# An antibody Fv against a bacterial PIN domain

A lysine on one helix of the target, a bacterial PIN domain-containing protein, pairs with two aspartates of the starting antibody, beside a patch of hydrophobic side chains. All structures and changes in binding described here are computed, and none has been measured.

Target: MKALVDTNIIIDALTGREPFREAAEEIFMLAANQIEDLYITASSAIDIYYLIRKHLHDSEQAKNAISKLFELFYILDVTSEDCRQALLLDIKDYEDAVISCCASCNQMDYIVTRNIKDYNESKIKAVLPDEFIKFVSGEE

Starting design: VH: EVTLKESGPALVKPTQTLTLTCTFSGFPFVNPFVALGWIRQPPGKALEWLANIDFTDDKYYNPSLKNRLTISKDTSKNQVVLTMTNMDPVDTATYYCARLFLFVIDVWGQGTMVTVSS VL: DIQMTQSPSSLSASVGDRVTITCLASEDIYDNLAWYQQKPGKAPKLLIYAADDLESGVPSRFSGSGSGTDYTLTISSLQPEDFATYYCQQYNRYPTTFGGGTKVEIK

The predicted pose of the binder on its target:
Amino acid sequence: MKALVDTNIIIDALTGREPFREAAEEIFMLAANQIEDLYITASSAIDIYYLIRKHLHDSEQAKNAISKLFELFYILDVTSEDCRQALLLDIKDYEDAVISCCASCNQMDYIVTRNIKDYNESKIKAVLPDEFIKFVSGEE
Amino acid sequence: EVTLKESGPALVKPTQTLTLTCTFSGFPFVNPFVALGWIRQPPGKALEWLANIDFTDDKYYNPSLKNRLTISKDTSKNQVVLTMTNMDPVDTATYYCARLFLFVIDVWGQGTMVTVSS
Amino acid sequence: DIQMTQSPSSLSASVGDRVTITCLASEDIYDNLAWYQQKPGKAPKLLIYAADDLESGVPSRFSGSGSGTDYTLTISSLQPEDFATYYCQQYNRYPTTFGGGTKVEIK
């Protein structure tokens, strides 16, 4: 099963906000234990780097932090076609639309996000972190 | 919730190797923004950073301790281990396990006092 | 290595006094500075990170300020429980380093 993790899930771990940090760390456990193939987009990696730089003004330390993230997640290319197709989607946030296009082009099964409504028009099903964790770990 | 507990000998003779173990609980050690490490404090003196390790097994050492330090982890036991060779009476200190979040120490262990004497 | 110079090394103050502790870095640390409180026989406790961000659960009488190389911890109205030693830490780059500490004694 292939799932693309929304940038905001990673940001939750970076900002330390509970209960969202705990949910993000459970997602990290799935990736670290190789239970699921988890992905982020190249555009998400750039956004996360600049948010890390907001906390750290040393570029080498920020690069080291982002490199740890790459130990957990596969990185999907974001193409010019993703950017163009995103303009055709009825998704309010353009960045979310690009993520949706990237997920579709790479045949993701799910998008993991706290903001399911932001992906209502996505071809790829959006799921909450808690739902995804239960789905993967609990067979019911 | 989050706890760090140091264990190891209270007394070490000069030239011996010190081994300290930190057992952590209450969080998964897989957050890219988190490291575990060791800080020491000689009696009545300032804090000194010793070493950090992260979940990717990247290790960072205080250069002033010139290859005396080795840090390692055993994720199956929730443990981080510090080894310090060639102990000297000046190394007498309280040794703290620490969790670093973006390099800020947000959780401290209770500390363990290590005395180095004949 | 970035040197952290903390002053004063000690001070005595009365309950209700405003207390100011300074920390000087040998180079710009870009607000990558934390303050810790340590009571005798206890582990340090984080008070402030990012120069001026208050850690959860820390009383609002504590505040941080400064930029560049000059940073300040202020206790607006000293309380009996504030008797402690205070340390600054730069985390701008490795090795992370601490100030020498400021012992605050209550008269």

Numbering runs sequentially along each chain and follows no antibody scheme. Binder residues are marked heavy or light, and all others belong to the target. Each step modifies the best design so far and is compared with it.

## The heavy loops and light CDR-L1

Problem: What does heavy F103Y do in CDR-H3?

Solution: It is predicted to be tolerated, with no clear gain, and is not kept. Like the phenylalanine, the tyrosine rests against target Leu56 and Gln61, and it adds hydrogen bonds to Asn64 and the Gln61 backbone. These may only repay the cost of taking a hydroxyl out of water.

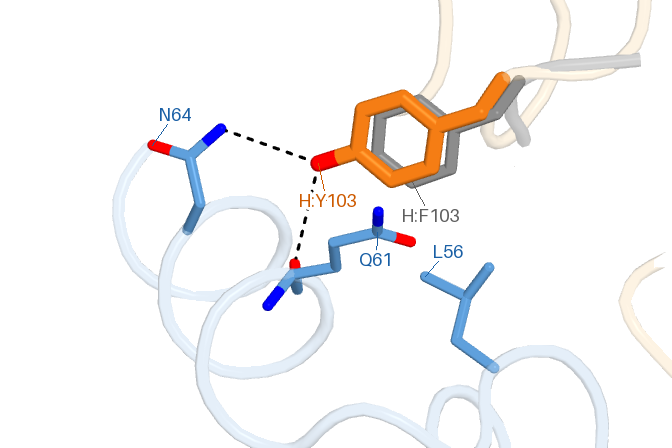
Heavy F103Y, with the old side chain in gray, the new one in orange and target Leu56, Gln61 and Asn64 in blue. Here and below, any dashes link polar atoms that lie close in one sampled model; the discussion ignores those that don't recur across predictions.

Problem: How does heavy T56A+Y60N, in CDR-H2, fare?

Solution: It ranks about the same, so the starting design stays. Alanine gives up heavy Thr56's hydrogen bond to target Lys68 and most of its contact with Glu71. Heavy Tyr60 only grazes the target, and its replacement makes no lasting contact. A new hydrogen bond from heavy Asp58 to Asn64 may offset the losses.

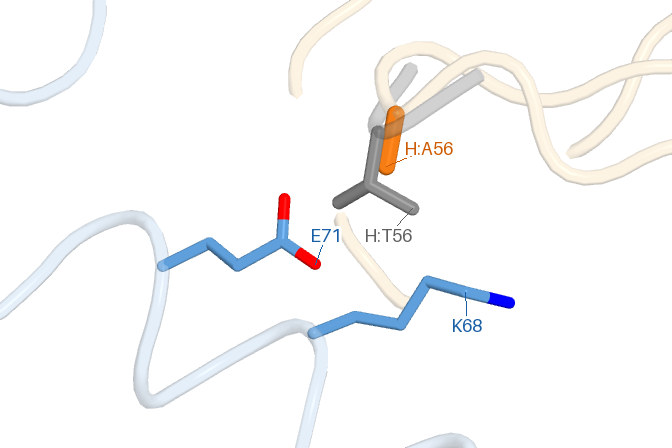
Heavy T56A beside target Lys68 and Glu71.

Problem: What follows from heavy P28N+N31K in CDR-H1?

Solution: The pair is predicted to destabilize the complex greatly and is dropped. Beforehand, heavy Pro28 lies against target Glu25 and Met29, while heavy Asn31 touches Phe28 and hydrogen-bonds to Glu25. The variant cannot be placed reliably on the target, so contacts do not show which substitution is responsible.

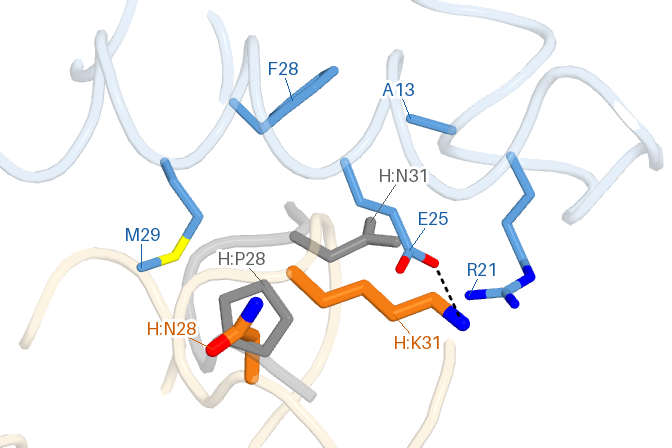
Heavy P28N+N31K with target Ala13, Arg21, Glu25, Phe28 and Met29.

Problem: What about heavy P28L + light Y30S, in CDR-H1 and CDR-L1?

Solution: This variant ranks better and becomes the best design so far. Heavy Leu28 keeps the proline's contacts with target Glu25 and Met29, reaches Glu26 and makes a backbone hydrogen bond to Glu25, plausibly through the amide hydrogen that proline lacks. Light Ser30 loses the tyrosine's backbone hydrogen bond and most of its contact with His57, which light Asp31 now touches. The leucine looks helpful, but this step does not isolate it.

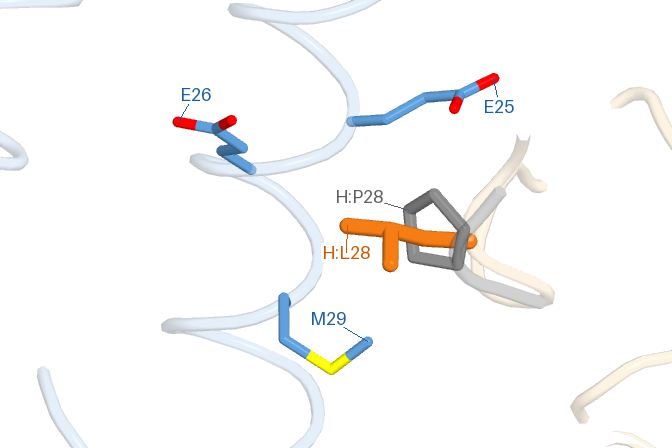
Heavy P28L with target Glu25, Glu26 and Met29.

Problem: What happens when heavy Y60N+F103Y is made on this new background?

Solution: The predicted effect is positive, and both substitutions are carried forward. Heavy Tyr103 retains the ring contacts with target Leu56 and Gln61 and hydrogen-bonds to Asn64, while heavy Asn60 gives up a glancing touch on Asn64 and Lys68. Light Ser30 also gains a backbone hydrogen bond to His57. Earlier steps containing either substitution show no gain, so the pairing or the background may matter.

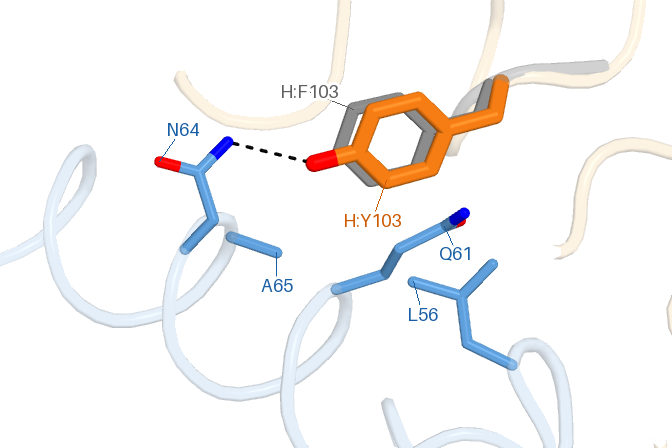
Heavy F103Y among target Leu56, Gln61, Asn64 and Ala65.

## Around target His55, Lys68 and Leu72

Problem: How does heavy D106Y, in CDR-H3, affect the complex?

Solution: It is predicted to stabilize the complex and is kept. The aspartate has no lasting contact with the target, whereas the tyrosine lies against His55 and hydrogen-bonds to it. Elsewhere, heavy Asn31 gains hydrogen bonds to the backbone of Ala13 and Leu14, and heavy Thr56 loses its bond to Lys68. The benefit could come from the new contact, the removal of the aspartate or these wider shifts.

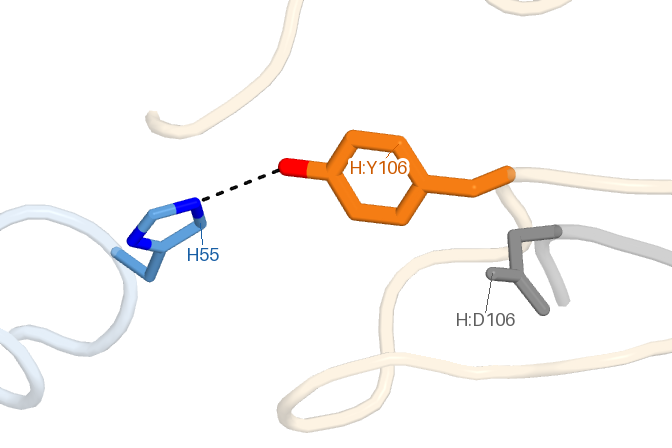
Heavy D106Y next to target His55.

Problem: What is the effect of heavy D54F in CDR-H2?

Solution: The predicted effect is neutral, and heavy Asp54 stays. Its salt bridge with target Lys68 gives way to a ring lying against the same residue. Lysine offers a hydrocarbon stem as well as a charged tip, so one interaction may stand in for the other.

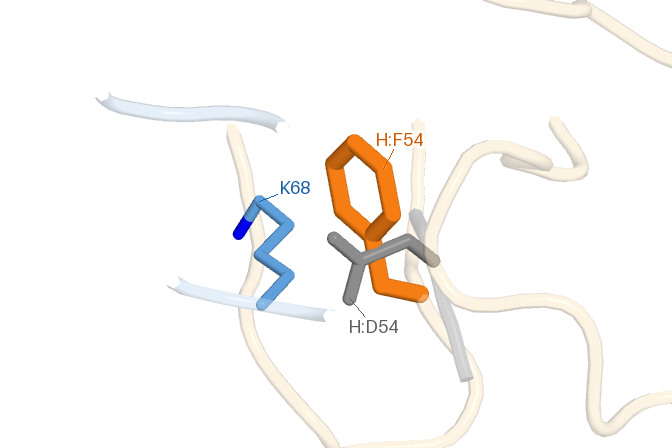
Heavy D54F next to target Lys68.

Problem: Where does heavy F101V + light D31F, in CDR-H3 and CDR-L1, rank?

Solution: It ranks about level and is not adopted. Heavy Phe101 touches target Leu14 and His55, while the smaller valine only brushes Leu14. Light Phe31 contacts His57, as the aspartate does. Either the heavy ring is dispensable or other changes make up for its loss.

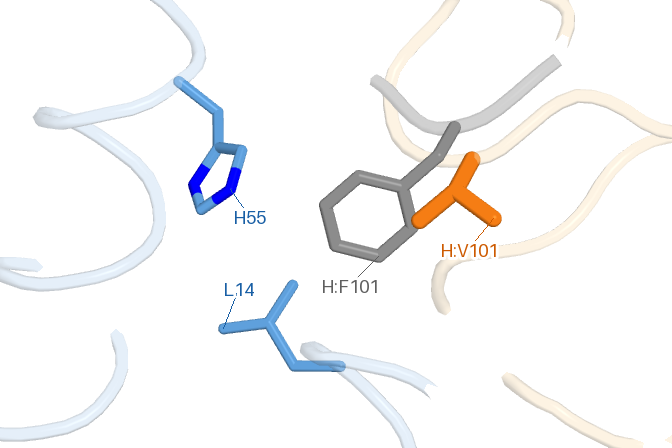
Heavy F101V with target Leu14 and His55.

Problem: What comes of heavy F55L + light D53R, in CDR-H2 and CDR-L2?

Solution: The pair is predicted to be tolerated, leaving the best design so far unchanged. Heavy Leu55 covers target Ala32 and Leu72 as the phenylalanine does, suggesting that this spot does not require an aromatic ring. Light Arg53 turns a marginal contact with Lys54 into packing and a hydrogen bond to its backbone, without evident net benefit.

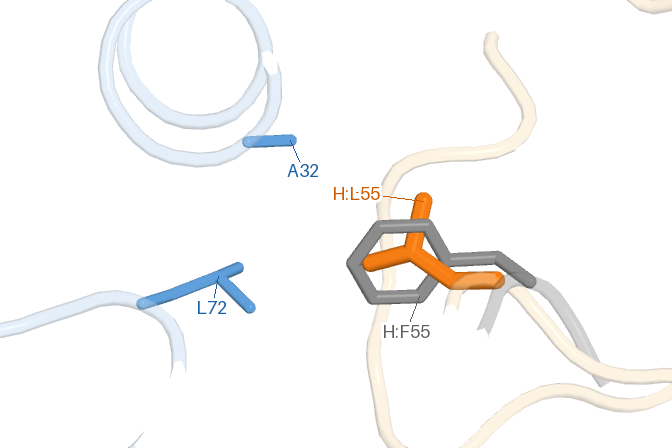
Heavy F55L beside target Ala32 and Leu72.

Problem: How does the design respond to heavy L100F+Y106D in CDR-H3?

Solution: It ranks far worse, and the pair is discarded. Restoring heavy Asp106 removes the tyrosine's contacts with target His55, and heavy Asn31 loses its hold on Leu14. Neither leucine nor phenylalanine at heavy 100 steadily touches the target, although the ring might disturb the loop. Undoing heavy D106Y probably explains part of the drop.

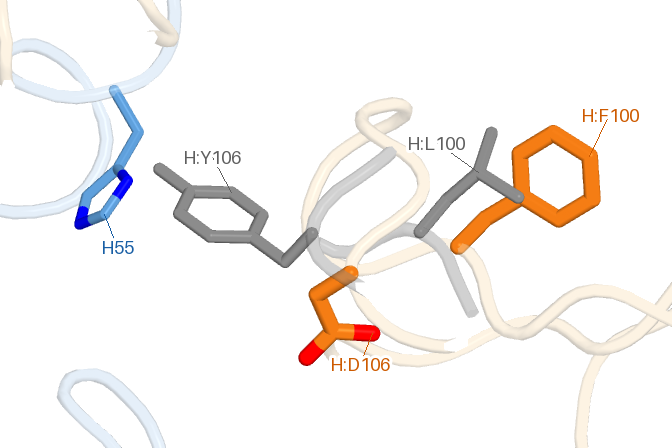
Heavy L100F+Y106D with target His55.

Problem: And how does it respond to heavy F55L+Y106E?

Solution: The variant is expected to bind about as well and is not carried forward. Heavy Leu55 again preserves the contacts with target Ala32 and Leu72, while heavy Glu106 loses those with His55. The tyrosine therefore seems replaceable here, and aspartate may be a particularly poor fit for reasons beyond charge. The contacts do not explain why the two acids would differ.

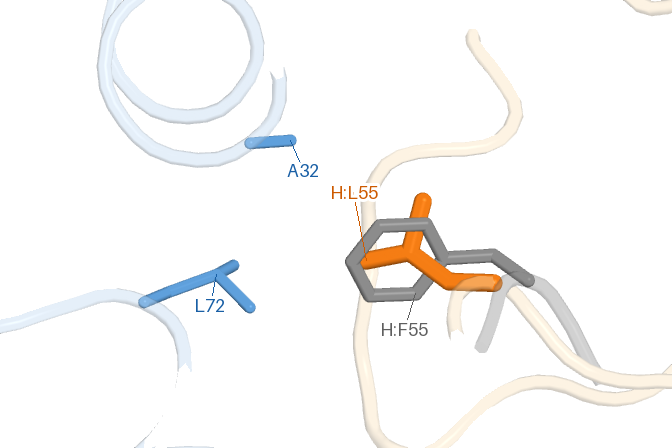
Heavy F55L with target Ala32 and Leu72.

## Around target Leu14 and Ile52

Problem: What does heavy P32E+Y103L do in CDR-H1 and CDR-H3?

Solution: It is predicted to be severely damaging and is rejected. Heavy Pro32 nestles among target Leu14, Phe28, Lys68, Leu69 and Leu72, and heavy Tyr103 touches Leu56 and by now hydrogen-bonds to Gln61. No dependable arrangement emerges for the variant. Burying a charge in the proline's largely nonpolar pocket is a plausible cause, but losing the tyrosine may also count.

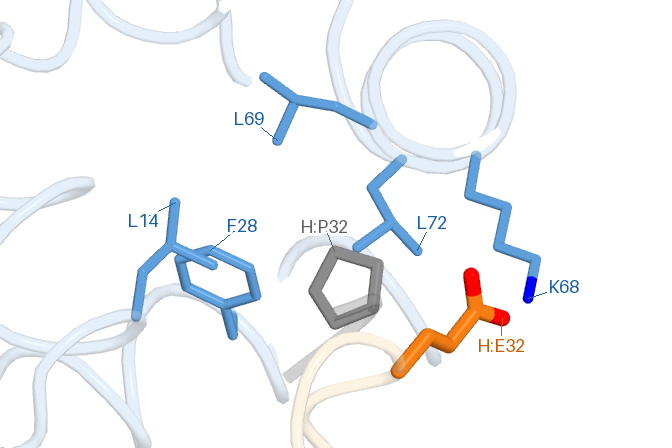
Heavy P32E among target Leu14, Phe28, Lys68, Leu69 and Leu72.

Problem: What difference does heavy F33Y make in CDR-H1?

Solution: The variant is expected to be a weaker binder, so heavy Phe33 stays. The phenylalanine sits among target Leu14, Ile48, Ile52 and Ala65. Tyrosine hydrogen-bonds to the Ala65 backbone but loses Ile48, while heavy Pro32 parts from Leu69 and heavy Tyr103 from Gln61. Fitting a hydroxyl into this hydrophobic pocket seems to cost more than the new bond returns.

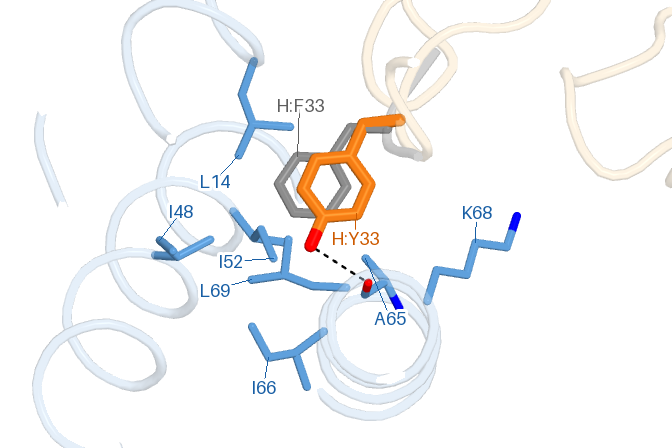
Heavy F33Y with target residues including Leu14, Ile48, Ile52 and Ala65.

Problem: How does heavy N31G + light D31M, in CDR-H1 and CDR-L1, compare?

Solution: The predicted effect is strongly negative, and neither substitution is kept. Glycine loses heavy Asn31's hydrogen bonds to the target backbone at Ala13 and Leu14, only skims Phe28 and Leu72, and may loosen the loop. Light Met31 maintains the contact with His57. That points toward the glycine, though it is not tested alone.

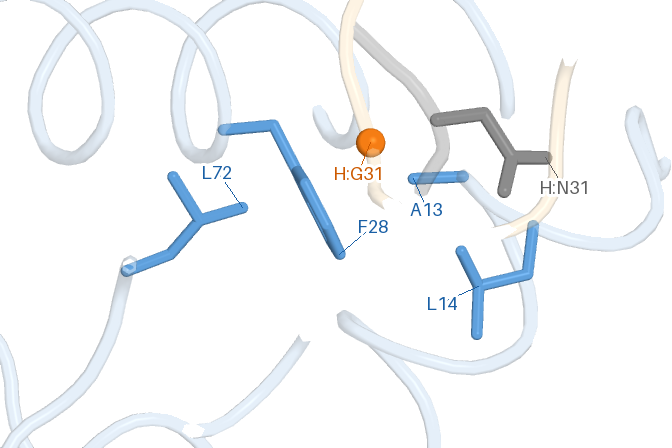
Heavy N31G with target Ala13, Leu14, Phe28 and Leu72.

Problem: What results from heavy D58P+L102Y, in CDR-H2 and CDR-H3?

Solution: This pair ranks far worse and is set aside. Proline removes heavy Asp58's salt bridge with target Lys68 and may strain the backbone. At heavy 102, tyrosine touches His55 and Leu56 where leucine touches Ile52 and His55, and heavy Tyr106 loses its hydrogen bond to His55. Either substitution could contribute.

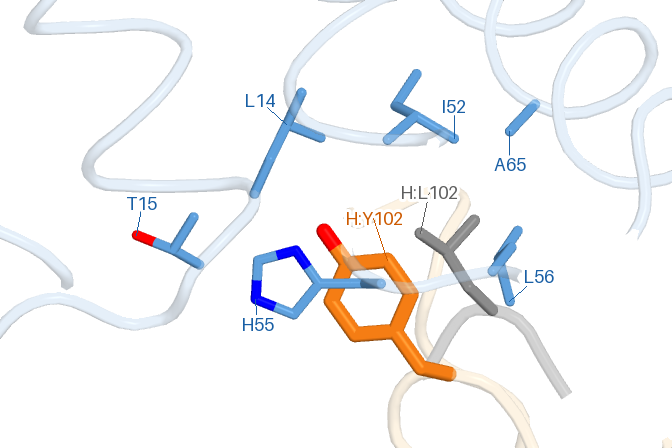
Heavy L102Y with target residues including Leu14, Ile52, His55 and Leu56.

Problem: What does heavy L102F do by itself?

Solution: It is predicted to destabilize the complex, so heavy Leu102 remains. The ring keeps the contacts with target Ile52 and His55 and adds Leu56. However, heavy Tyr103 loses its hydrogen bond to Gln61, and heavy Tyr106 and light Tyr91 lose theirs to His55. As with tyrosine here, the extra bulk probably displaces its neighbors.

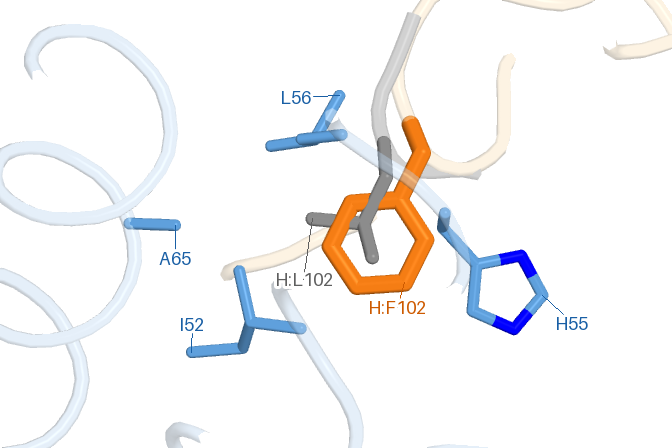
Heavy L102F among target Ile52, His55, Leu56 and Ala65.

## The whole interface

The best design overall carries heavy P28L+Y60N+F103Y+D106Y and light Y30S. It ranks far better than the start, and its interface is predicted with confidence.

Final design: VH: EVTLKESGPALVKPTQTLTLTCTFSGFLFVNPFVALGWIRQPPGKALEWLANIDFTDDKNYNPSLKNRLTISKDTSKNQVVLTMTNMDPVDTATYYCARLFLYVIYVWGQGTMVTVSS VL: DIQMTQSPSSLSASVGDRVTITCLASEDISDNLAWYQQKPGKAPKLLIYAADDLESGVPSRFSGSGSGTDYTLTISSLQPEDFATYYCQQYNRYPTTFGGGTKVEIK

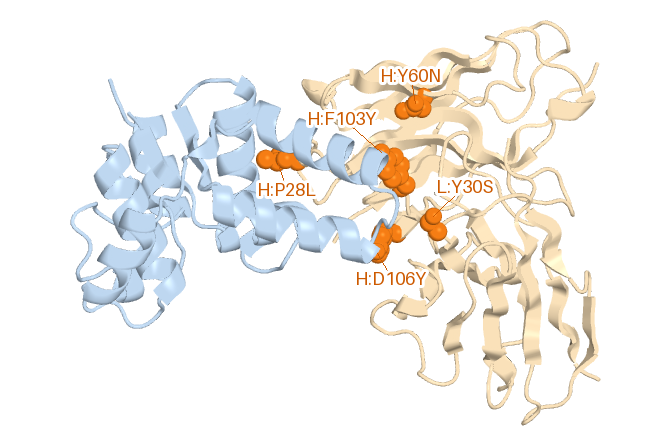
The final complex, with the target in pale blue, the binder in pale orange and side chains that differ from the start as orange spheres.

The predictions favor a closely fitted nonpolar center, with heavy Pro32, Phe33 and Leu102 covering the target surface around Leu14, Phe28 and Ile52. Beside it they favor heavy Asn31, whose amide bonds to the target backbone, and tyrosines at heavy 103 and 106, which meet Leu56, Gln61 and His55. Heavy Leu28 near Glu25 and heavy Asp58 near Lys68 also appear useful, though that evidence comes from paired substitutions.

There is more predicted latitude at heavy 54, which accepts phenylalanine. Within pairs, leucine at heavy 55, valine at heavy 101 and glutamate at heavy 106 are also tolerated.

The predictions argue against a hydroxyl on the ring at heavy 33, aromatic bulk at heavy 102 and aspartate at heavy 106. Less directly, they disfavor glutamate at heavy 32, glycine or lysine at heavy 31 and proline at heavy 58. In the center of this site, preserving the fit of neighboring residues appears to matter more than adding a contact.